# Refining a Minibinder Against a Bacterial Methyltransferase

The target is malonyl-[acyl-carrier protein] O-methyltransferase from Kroppenstedtia.

Target sequence: MKLEKKRIALIFNRRAEVYDRHAVIQQRMAHRIMQTLEENRVEAGSILELGCGTGYLTQLLSEYFPDAGLVGMDLSKRMVATARERTGNRVRYWVGDVEEEPLGKRCYDLIAANAVVHWLQNPESTLQRLADALQPGGFLVLSVFGPDTLQELAWIYDAVEEEMGLPPSRRVGAFHSECEWIRLMEQAGISSPRFLQCWQRLPHPSAKDLLTAVQSMGAGGARIREHSISPMLEKRLIEEILQRYDRMWRDKDGVYATFQLIQVYGWKGIQHPMAKK

Starting binder sequence: MSKKEEKKKEKLREVLEDIVKEFKVNIDKAKFEPDEFSPNYAFAEIVFLLSEEEMKKYSEIREKLYKELLPKKIITGVSVINKEKLEEVLKELE

This is the structural model for those sequences.
Amino acid sequence: MKLEKKRIALIFNRRAEVYDRHAVIQQRMAHRIMQTLEENRVEAGSILELGCGTGYLTQLLSEYFPDAGLVGMDLSKRMVATARERTGNRVRYWVGDVEEEPLGKRCYDLIAANAVVHWLQNPESTLQRLADALQPGGFLVLSVFGPDTLQELAWIYDAVEEEMGLPPSRRVGAFHSECEWIRLMEQAGISSPRFLQCWQRLPHPSAKDLLTAVQSMGAGGARIREHSISPMLEKRLIEEILQRYDRMWRDKDGVYATFQLIQVYGWKGIQHPMAKK
Amino acid sequence: MSKKEEKKKEKLREVLEDIVKEFKVNIDKAKFEPDEFSPNYAFAEIVFLLSEEEMKKYSEIREKLYKELLPKKIITGVSVINKEKLEEVLKELE
């Protein structure tokens, strides 16, 4: 009984540490979204948030725009339930897939997405639908991971696959560069979109904890092959990747991984800032 | 700068020269510094000045940077200034 409880507590502590590291990045990105809204003097009576998760950005938006109609969307019923507890009755929630749900046309003054649109299968068509859902003069702000994200892990995958004689795998949901996001925004009808970016390193206790965290983020570390490999080969591949990562990228605080944080934003139809004062 | 840092900086220079020669692209700037989180690594930020046509090479350039620099523990951040977009912005400011 005591040993079983100690093991259970250790598992929860490890999951909590992994979650907290990812929560810190997403929280930083959320606060940067709020800074962008303030700096651009965005005013909104109707807001859609995509990938609201547990409602961290949702709560920031509801406090900043207390009179706005705010809708938070997420695929996960569990995330939405947590978000409802955080925000109460001030926010309406929508369990659904942004790539498939009817978003309407000219419904929102602001659409915000934090760390979600980089996972989309069809970002071009989805951004078009987001822009269509914006009012003329509406604002779109997205925070995403860029292609320099997890370059250490990607390089080790490639090296180990080559040494084992395996064909290279492809990363599912490959991250778009800042210039690709700007092009997608322009194609969707966002005028003169802008971007901000930075690179951030985070330590993890081990390569295993890193890989677990990457997998819990969805497709960020997931890979596909044209032809499957045996479960035994897959196990050997993962074990070699973890061992090599632990040796190569370890320092005093654990193993490090790089995240490129990109924010892109702009107006549907240019709003002159002086006109809003 | 340590002897290890100078060797990393020289490797960076060699790789960037190879990139310019192979892909026939312009580098706007390159910055090299010790990584702020781990003294065993270096961070290089490279800003390319690329036309729309040259942007088709961006993925290949990034992959070559990783392949050549990560074994030397040089982490890269890569960004692009679009030549045509820059020209549009400058015209609007005049």
């Amino acid at each position: 009984m005591k040993l079983e409880k100690k093991r259970i507590a250790l598992i929860f502590n490890r999951r909590a540490e992994v979650y907290d590291r990812h929560a810190v990045i997403q929280q930083r990105m959320a606060h940067r979204i709020m800074q962008t809204l303030e700096e651009n003097r965005v005013e909104a009576g109707s807001i859609l948030e995509l990938g609201c998760g547990t409602g961290y950005l949702t709560q920031l938006l509801s406090e900043y725009f207390p009179d706005a109609g705010l809708v938070g969307m997420d695929l996960s019923k569990r995330m939405v339930a947590t978000a409802r507890e955080r925000t109460g009755n001030r926010v309406r929630y929508w369990v659904g897939d942004v790539e498939e749900e009817p978003l309407g046309k000219r419904c929102y003054d602001l659409i915000a997405a934090n760390a979600v649109v980089h996972w989309l299968q069809n970002p071009e068509s989805t951004l078009q639908r987001l822009a269509d859902a914006l009012q003329p003069g509406g604002f779109l702000v997205l925070s995403v991971f860029g292609p320099d994200t997890l370059q250490e892990l990607a390089w080790i995958y490639d090296a180990v696959e080559e040494e084992m004689g395996l064909p290279p795998s492809r990363r599912v949901g490959a991250f778009h560069s800042e210039c690709e996001w700007i092009r997608l925004m322009e194609q969707a009808g966002i005028s003169s979109p802008r971007f901000l970016q930075c690179w951030q390193r985070l330590p993890h206790p081990s390569a295993k904890d890193l890989l677990t965290a990457v997998q819990s983020m969805g497709a960020g570390g997931a890979r596909i092959r044209e032809h499957s490999i045996s479960p035994m080969l897959e196990k050997r591949l993962i074990e070699e990747i973890l061992q090599r990562y632990d040796r190569m990228w370890r320092d005093k605080d654990g193993v490090y991984a790089t995240f490129q944080l990109i924010q892109v934003y702009g107006w549907k139809g240019i709003q002159h800032p002086m006109a809003k004062k | 700068m340590s002897k290890k840092e100078e060797k990393k900086k020289e490797k960076l220079r060699e790789v960037l020269e190879d990139i310019v020669k192979e892909f026939k692209v312009n580098i706007d700037k390159a910055k090299f510094e010790p990584d702020e989180f781990s003294p065993n690594y270096a961070f290089a930020e490279i800003v390319f000045l690329l036309s729309e046509e040259e942007m088709k090479k961006y993925s290949e350039i990034r992959e070559k940077l990783y392949k050549e620099l990560l074994p030397k523990k040089i982490i890269t951040g890569v960004s692009v200034i679009n030549k045509e977009k820059l020209e549009e912005v400058l015209k609007e400011l005049e």

Every structure and effect described here is a model's computed prediction, plausible but not tested in the laboratory.

## 1. F43Y

The first substitution is in strand 2 of the binder, where Phe43 packs against the target's Trp199. Tyrosine keeps the aromatic ring and adds a hydroxyl group.

With F43Y, the predicted hold of the binder on the target loosens, and by a large margin. The starting design remains the best so far. Tyr43 still packs on Trp199, but the binder's neighboring Glu45 loses its own packing on that residue. The added polar group probably suits this aromatic contact less well than a plain ring.

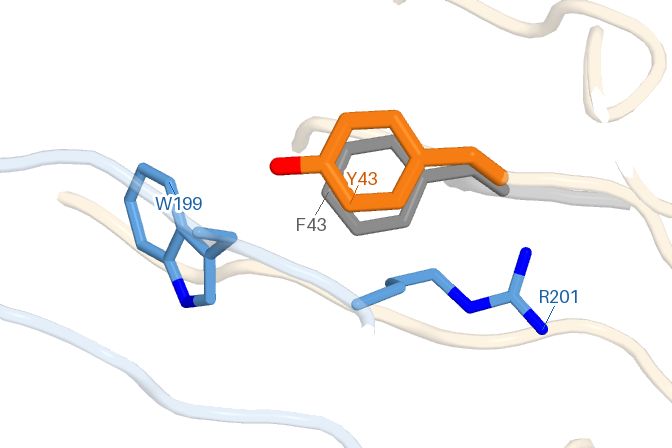
Close-up of F43Y near the target's Trp199 and Arg201, with the old side chain in gray, the new one in orange and target residues in blue. Only one of the repeated predictions is pictured each time, with dashes for its possible hydrogen bonds; some don't hold up in repeat predictions, and the text doesn't count them.

## 2. F43L

The same position is changed again, still from the starting design. Leucine is nonpolar like phenylalanine but has no aromatic ring to set against the target's Trp199.

After F43L, the binder is predicted to show a large loss in affinity relative to the best design so far, so Phe43 stays. Leu43 no longer packs on Trp199 and makes only a faint contact with the target's Arg201. The likely reason is the missing ring: being nonpolar does not seem to be enough here.

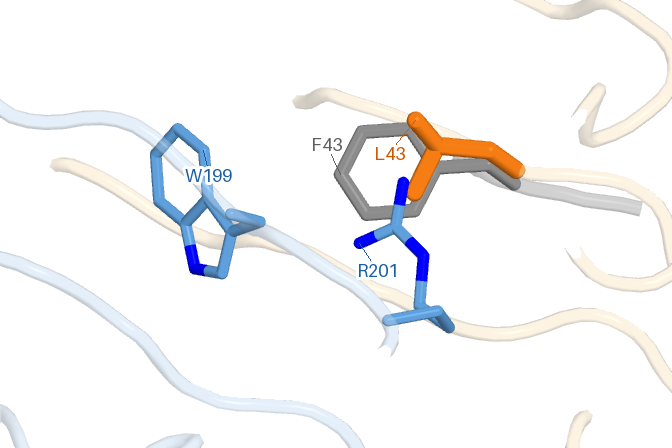
Close-up of F43L, with the target's Trp199 and Arg201 drawn.

## 3. K67N

Lys67 sits in helix 2 of the binder, where it makes slight contact with the target's Trp155. Asparagine is shorter and carries no charge.

The K67N variant is a predicted drop; it binds the target worse, though the loss is not among the largest. Lys67 is kept. Asn67 has no lasting contact with the target, and the binder as a whole settles in a different position. Since Lys67 contributed so little contact to begin with, the contacts do not really explain the result.

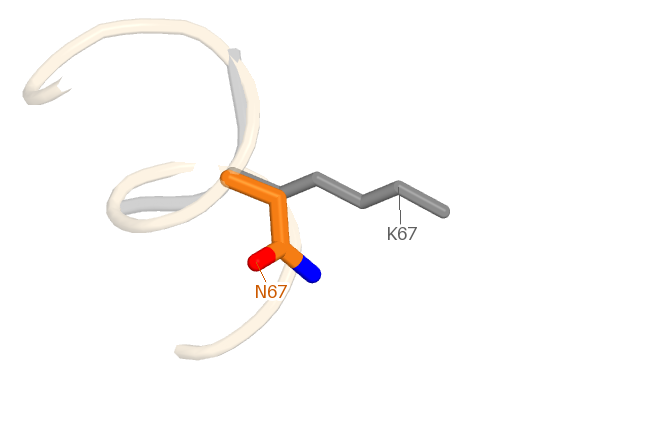
Close-up of K67N, with the old binder laid onto the new pose and no target residue near enough to be drawn.

## 4. F37Y

Phe37 lies in a binder loop. Its side chain packs on the target's Arg201, and its backbone hydrogen-bonds to the target's Tyr256. The substitution to tyrosine again adds a hydroxyl to an aromatic ring, this time among more polar neighbors.

With F37Y, the predicted hold of the binder on the target tightens. The substitution is carried forward, and this variant becomes the best design so far. Tyr37 now packs on Gln200, Arg201 and Tyr256 of the target, although the backbone hydrogen bond is no longer seen. A ring with a polar group probably suits this mixed, partly charged surface better than a purely nonpolar one.

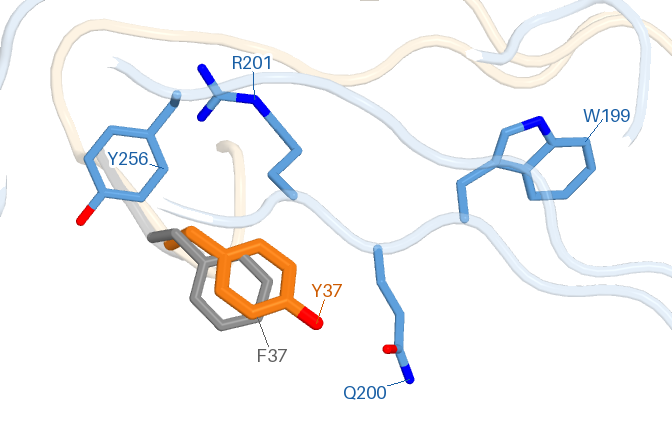
Close-up of F37Y, with the target's Trp199, Gln200, Arg201 and Tyr256 drawn.

## 5. T76S

Thr76 is in strand 3 of the binder, and its contact with the target is a hydrogen bond from its backbone to Gln151. Serine keeps the hydroxyl and drops a methyl group.

After T76S, the binder is predicted to show parity in affinity with the best design so far, which therefore keeps Thr76. The backbone hydrogen bond to Gln151 is still there. That fits the small effect: the contact does not depend on the side chain, and the two residues are similar in size and polarity.

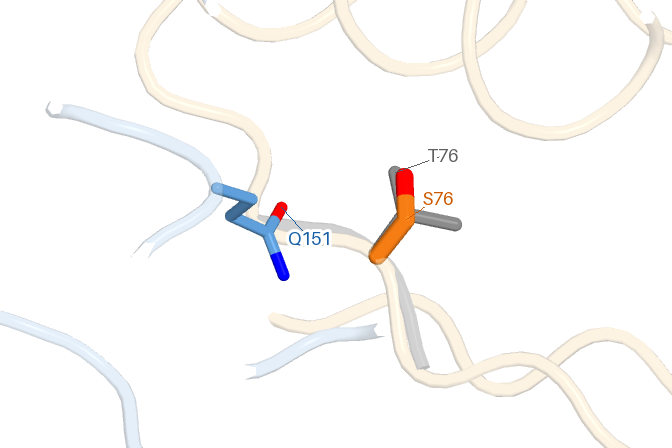
Close-up of T76S beside the target's Gln151.

## 6. D35E/Y41D/V80A/E92L

Four substitutions arrive together. In the binder's loops, Asp35 packs on the target's Arg201 and forms a salt bridge with it, while Tyr41 packs on Arg201 and Trp249 and hydrogen-bonds to the backbone of Met248. In strand 3, the backbone of Val80 hydrogen-bonds to Glu178. Glu92, in helix 3, has no lasting contact with the target.

The D35E/Y41D/V80A/E92L variant is a predicted keeper; it binds the target better. All four changes are carried forward. Glu35 still packs on Arg201, but the salt bridge to that residue now comes from Asp41, which also packs on Trp249. Ala80 keeps the backbone bond, and Leu92 touches nothing. Nearby, the binder's Ser38 trades a hydrogen bond to Asp251 for one to Arg201. Two acidic residues near a positively charged arginine make chemical sense, but the gain belongs to the set, not to any one member.

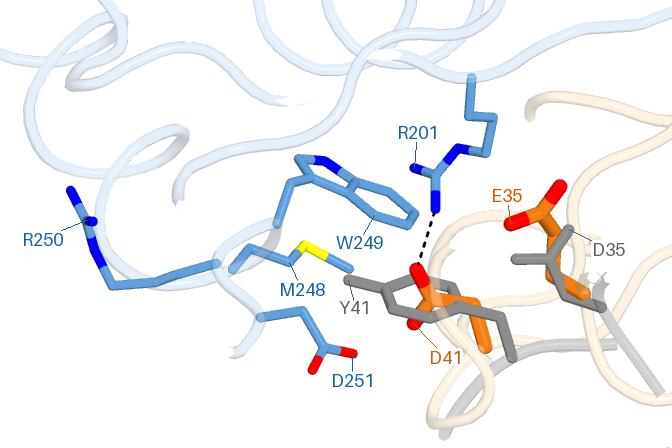
Close-up of Y41D and D35E, with the target's Arg201, Met248, Trp249, Arg250 and Asp251 drawn.

## 7. T76H

Thr76 is tested again, now in the improved design. Its backbone still hydrogen-bonds to the target's Gln151. Histidine brings a much larger, ring-shaped side chain.

With T76H, the predicted hold of the binder on the target loosens greatly, and Thr76 stays. The model finds no reliable placement for this variant, so there are no new contacts to read. Size is a reasonable suspect, since the small serine was tolerated at the same position.

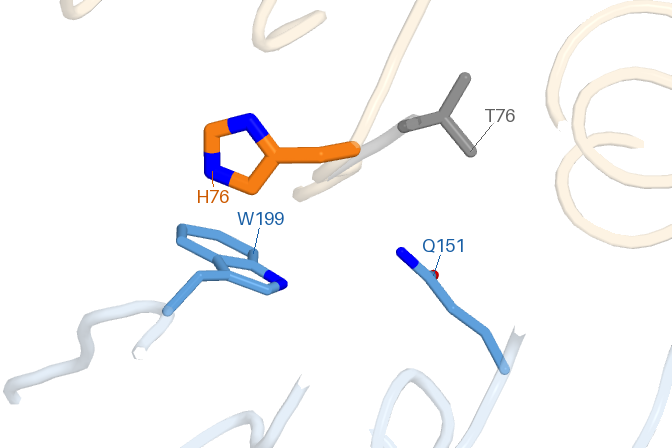
Close-up of T76H, with the target's Gln151 and Trp199 drawn.

## 8. R62K/L70F/I75A/G77D

This step changes two residues in helix 2 and two in strand 3. Arg62 packs on the target's Pro147 and forms a salt bridge with Asp148. Leu70 packs on Gln151, Trp155 and Trp249. Ile75 packs on Glu152, Arg201, Trp249 and Thr258, and Gly77 lightly contacts Asp148 and Trp199.

After R62K/L70F/I75A/G77D, the binder is predicted to show a large loss in affinity relative to the best design so far, and none of the four is kept. No dependable pose emerges, so the damage cannot be assigned to one change. One plausible contributor is G77D, which places a negative charge near the target's own Asp148.

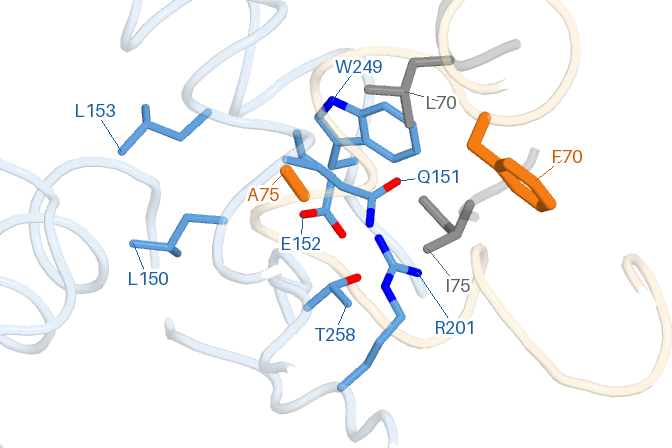
Close-up of I75A and L70F, with the variant laid onto the earlier design's pose and the target's Leu150, Gln151, Glu152, Leu153, Arg201, Trp249 and Thr258 drawn.

## 9. Y37W/M55F/K67Y/T76I

Loop residue Tyr37 now hydrogen-bonds to the target's Arg28, packs on Gln200 and Arg201, and makes a backbone hydrogen bond to Tyr256. In helix 2, Met55 packs on Cys179 and Lys67 grazes Trp155. In strand 3, Thr76 has its backbone bond to Gln151.

The Y37W/M55F/K67Y/T76I variant is a predicted drop; it binds the target far worse, and the best design so far is unchanged. Trp37 moves to a different set of target residues, including Met29, Arg32, Leu196 and Leu261. Phe55 still packs on Cys179, and Tyr67 gains packing on Trp155. Ile76, however, loses the backbone bond, and the binder's Ser38 loses its contacts with Arg201, Asp251 and Tyr256. The new contacts apparently do not make up for the lost ones, but the four effects cannot be separated.

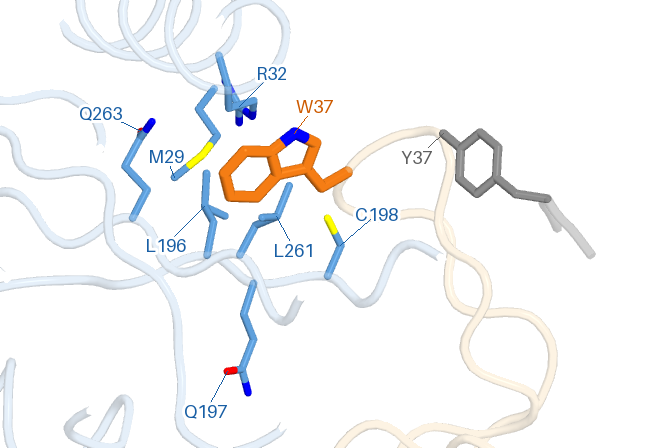
Close-up of Y37W, with the old binder laid onto the new pose and the target's Met29, Arg32, Leu196, Gln197, Cys198, Leu261 and Gln263 drawn.

## 10. E35R/K67G/L70V/T76N

Here Glu35, in a loop, packs on the target's Arg201. In helix 2, Lys67 lightly touches Trp155, and Leu70 packs on Gln151, Trp155 and Trp249. Thr76, in strand 3, makes its backbone bond to Gln151.

With E35R/K67G/L70V/T76N, the predicted hold of the binder on the target loosens greatly, and all four are dropped. The model offers no trustworthy arrangement of the new side chains. E35R may be part of the problem, because it sets a positive charge against the positively charged Arg201.

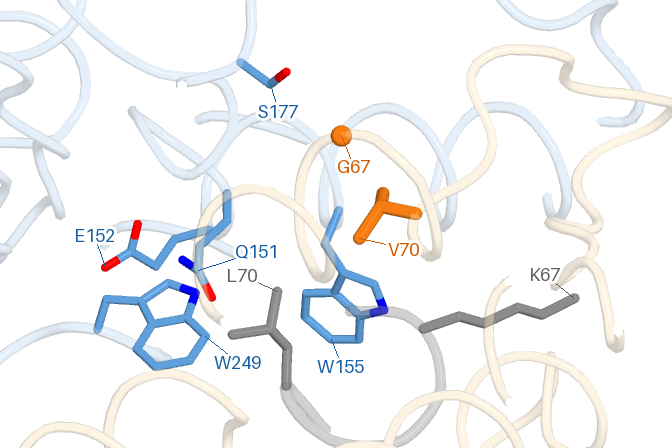
Close-up of L70V and K67G, with the variant laid onto the earlier design's pose and the target's Gln151, Glu152, Trp155, Ser177 and Trp249 drawn.

## 11. R62Q

Arg62, in helix 2, is now changed alone. It packs on the target's Pro147 and forms a salt bridge with Asp148. Glutamine is polar but uncharged.

After R62Q, the binder is predicted to show a large loss in affinity relative to the best design so far, so Arg62 stays. Gln62 still packs on Pro147 and hydrogen-bonds to Asp148, but the salt bridge is gone. Farther away, Tyr37 loses its packing on Gln200 and its backbone bond to Tyr256. The missing positive charge opposite Asp148 is the likeliest cause.

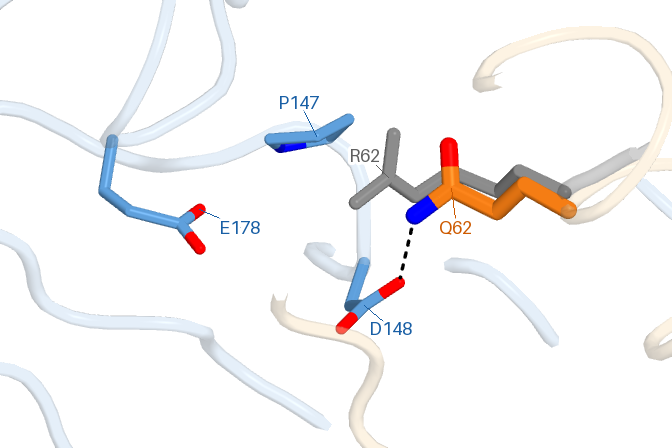
Close-up of R62Q, with the target's Pro147, Asp148 and Glu178 drawn.

## 12. E35T/P39L/E45K/A80D

Two loop residues come first: Glu35 packs on the target's Arg201, and Pro39 makes slight contact with Asp251. In strand 2, Glu45 packs on Trp199. In strand 3, the backbone of Ala80 hydrogen-bonds to Glu178.

The E35T/P39L/E45K/A80D variant is a predicted drop; it binds the target far worse, and nothing is carried forward. Its pose is too uncertain to show what replaces the old contacts. E35T may contribute by removing a negative charge beside Arg201, but the other three could matter as much.

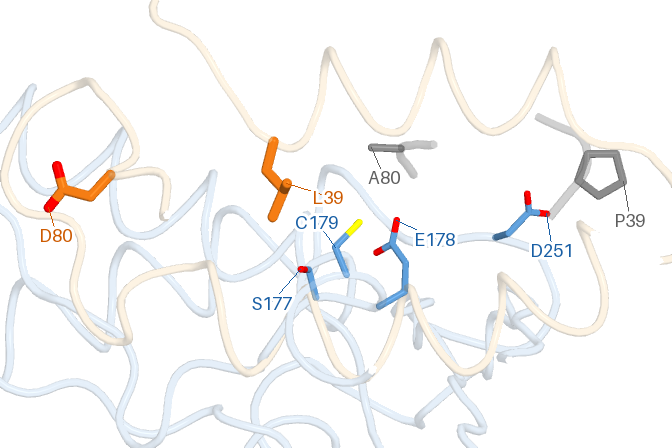
Close-up of A80D and P39L, with the variant laid onto the earlier design's pose and the target's Ser177, Glu178, Cys179 and Asp251 drawn.

## 13. F43R/R62Y/L70F/A80L

This set revisits four contact positions. Phe43 in strand 2 packs on the target's Trp199. In helix 2, Arg62 pairs with Asp148 and packs on Pro147, while Leu70 packs on Gln151, Trp155 and Trp249. Ala80 in strand 3 has its backbone bond to Glu178.

With F43R/R62Y/L70F/A80L, the predicted hold of the binder on the target loosens greatly, and the best design so far stands. Again, no firm pose is available. R62Y, like R62Q, removes the positive charge facing Asp148, which probably hurts, though the combination hides each share.

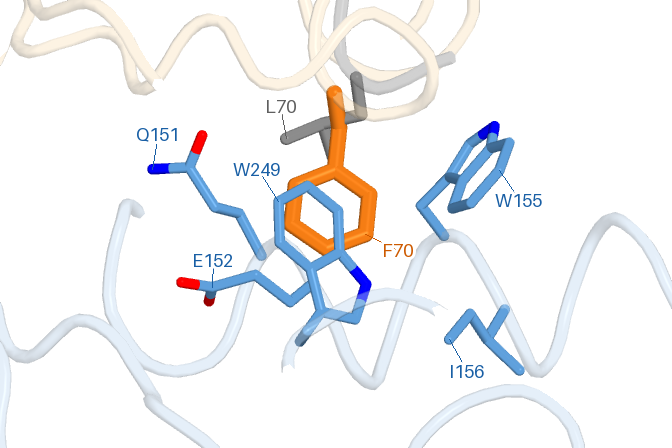
Close-up of L70F, with the variant laid onto the earlier design's pose and the target's Gln151, Glu152, Trp155, Ile156 and Trp249 drawn.

## 14. P39A/D41P/F43V/A80G

In the binder's loops, Pro39 brushes the target's Asp251, and Asp41 forms a salt bridge with Arg201 while packing on Trp249. Phe43, in strand 2, packs on Trp199, and the backbone of Ala80, in strand 3, bonds to Glu178.

After P39A/D41P/F43V/A80G, the binder is predicted to show a large loss in affinity relative to the best design so far, and all four are rejected. The new contacts cannot be read with confidence. F43V removes the aromatic ring, as F43L did, so it is a likely contributor, but not a proven sole cause.

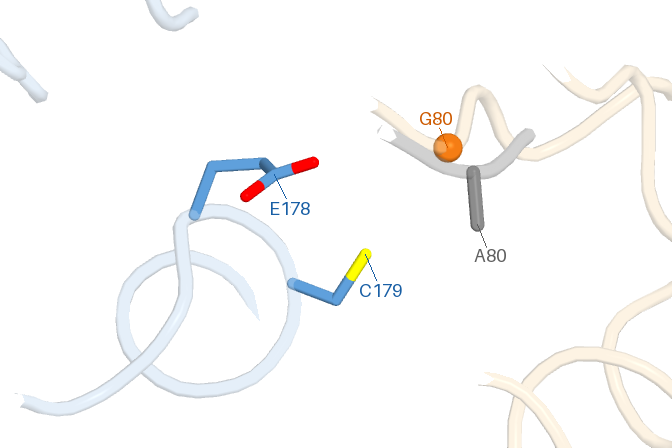
Close-up of A80G, with the target's Glu178 and Cys179 drawn.

## 15. N40V

Asn40, in a binder loop, hydrogen-bonds to the target's Asp251 and packs on it. Valine replaces its polar side chain with a nonpolar one.

The N40V variant is a predicted drop; it binds the target far worse, and Asn40 is retained. No clear pose is found for Val40. The simplest inference is that a nonpolar side chain cannot replace the hydrogen bond to the charged Asp251.

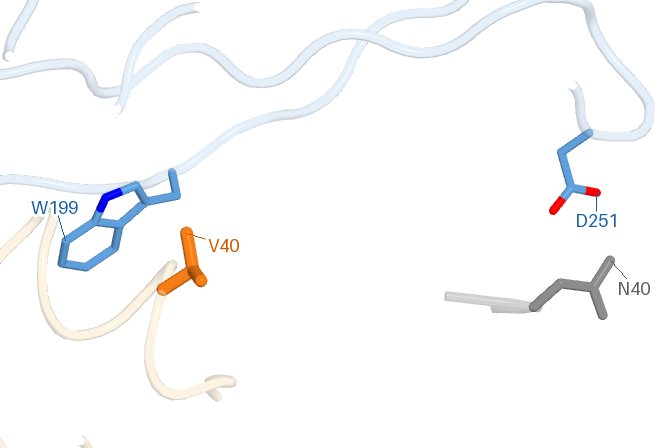
Close-up of N40V, with the variant laid onto the earlier design's pose and the target's Trp199 and Asp251 drawn.

## 16. A80K

Ala80, in strand 3, is changed alone. Its backbone hydrogen-bonds to the target's Glu178. Lysine adds a long, positively charged side chain near that acidic residue.

With A80K, the predicted hold of the binder on the target loosens greatly, so Ala80 stays. The model gives no reliable pose. Opposite charges might have been expected to help, so the length of the lysine side chain may be what this spot cannot accept.

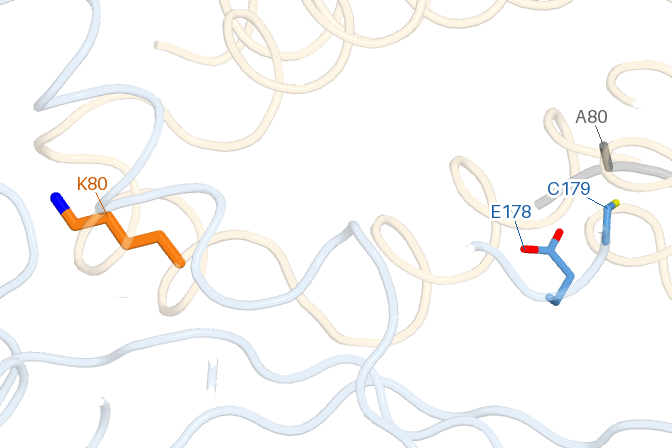
Close-up of A80K, with the variant laid onto the earlier design's pose and the target's Glu178 and Cys179 drawn.

## The best design

The overall best is the variant from step 6. It carries F37Y together with D35E/Y41D/V80A/E92L and is predicted to bind better than the starting design.

Final binder sequence: MSKKEEKKKEKLREVLEDIVKEFKVNIDKAKFEPEEYSPNDAFAEIVFLLSEEEMKKYSEIREKLYKELLPKKIITGVSAINKEKLEEVLKLLE

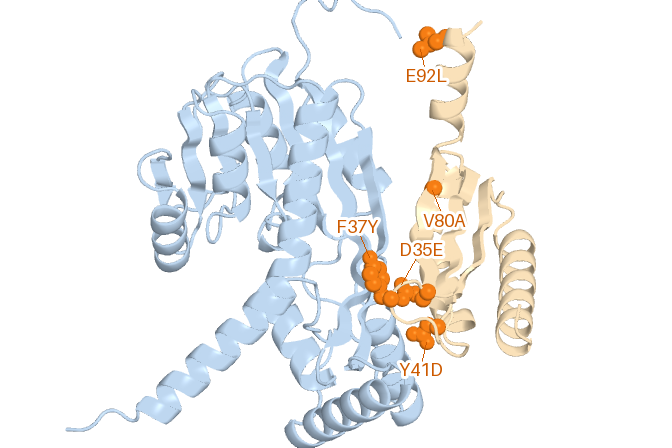
The whole final complex, with the target in pale blue, the binder in pale orange and the side chains that differ from the start shown as orange spheres.

## What this target wants from a binder

The predictions favor matching charge around two target residues. Arg201 calls for acidic side chains at binder positions 35 and 41, although that evidence comes only from grouped substitutions. Asp148 calls for arginine at position 62, where losing the charge alone is costly.

Trp199 favors a plain aromatic ring at position 43: both an added hydroxyl and a switch to leucine are predicted to hurt badly. Position 37 instead favors tyrosine, which suits its more polar surroundings. Position 40 should stay polar to serve Asp251.

Leu70 and Ile75 supply nonpolar packing around Trp249. Changes there failed only in company, so their individual weight is unsettled. Strand 3 contributes backbone hydrogen bonds at positions 76, 78 and 80. Small side chains look safest at 76 and 80, since serine is tolerated at 76 while histidine at 76 and lysine at 80 are not.

The things to avoid are lost charge opposite Asp148, a nonpolar residue facing Asp251, and bulky additions along strand 3. A positive charge facing Arg201 is also best avoided, though that caution rests on chemistry and a grouped result. More contacts alone are no guarantee of a better predicted binder.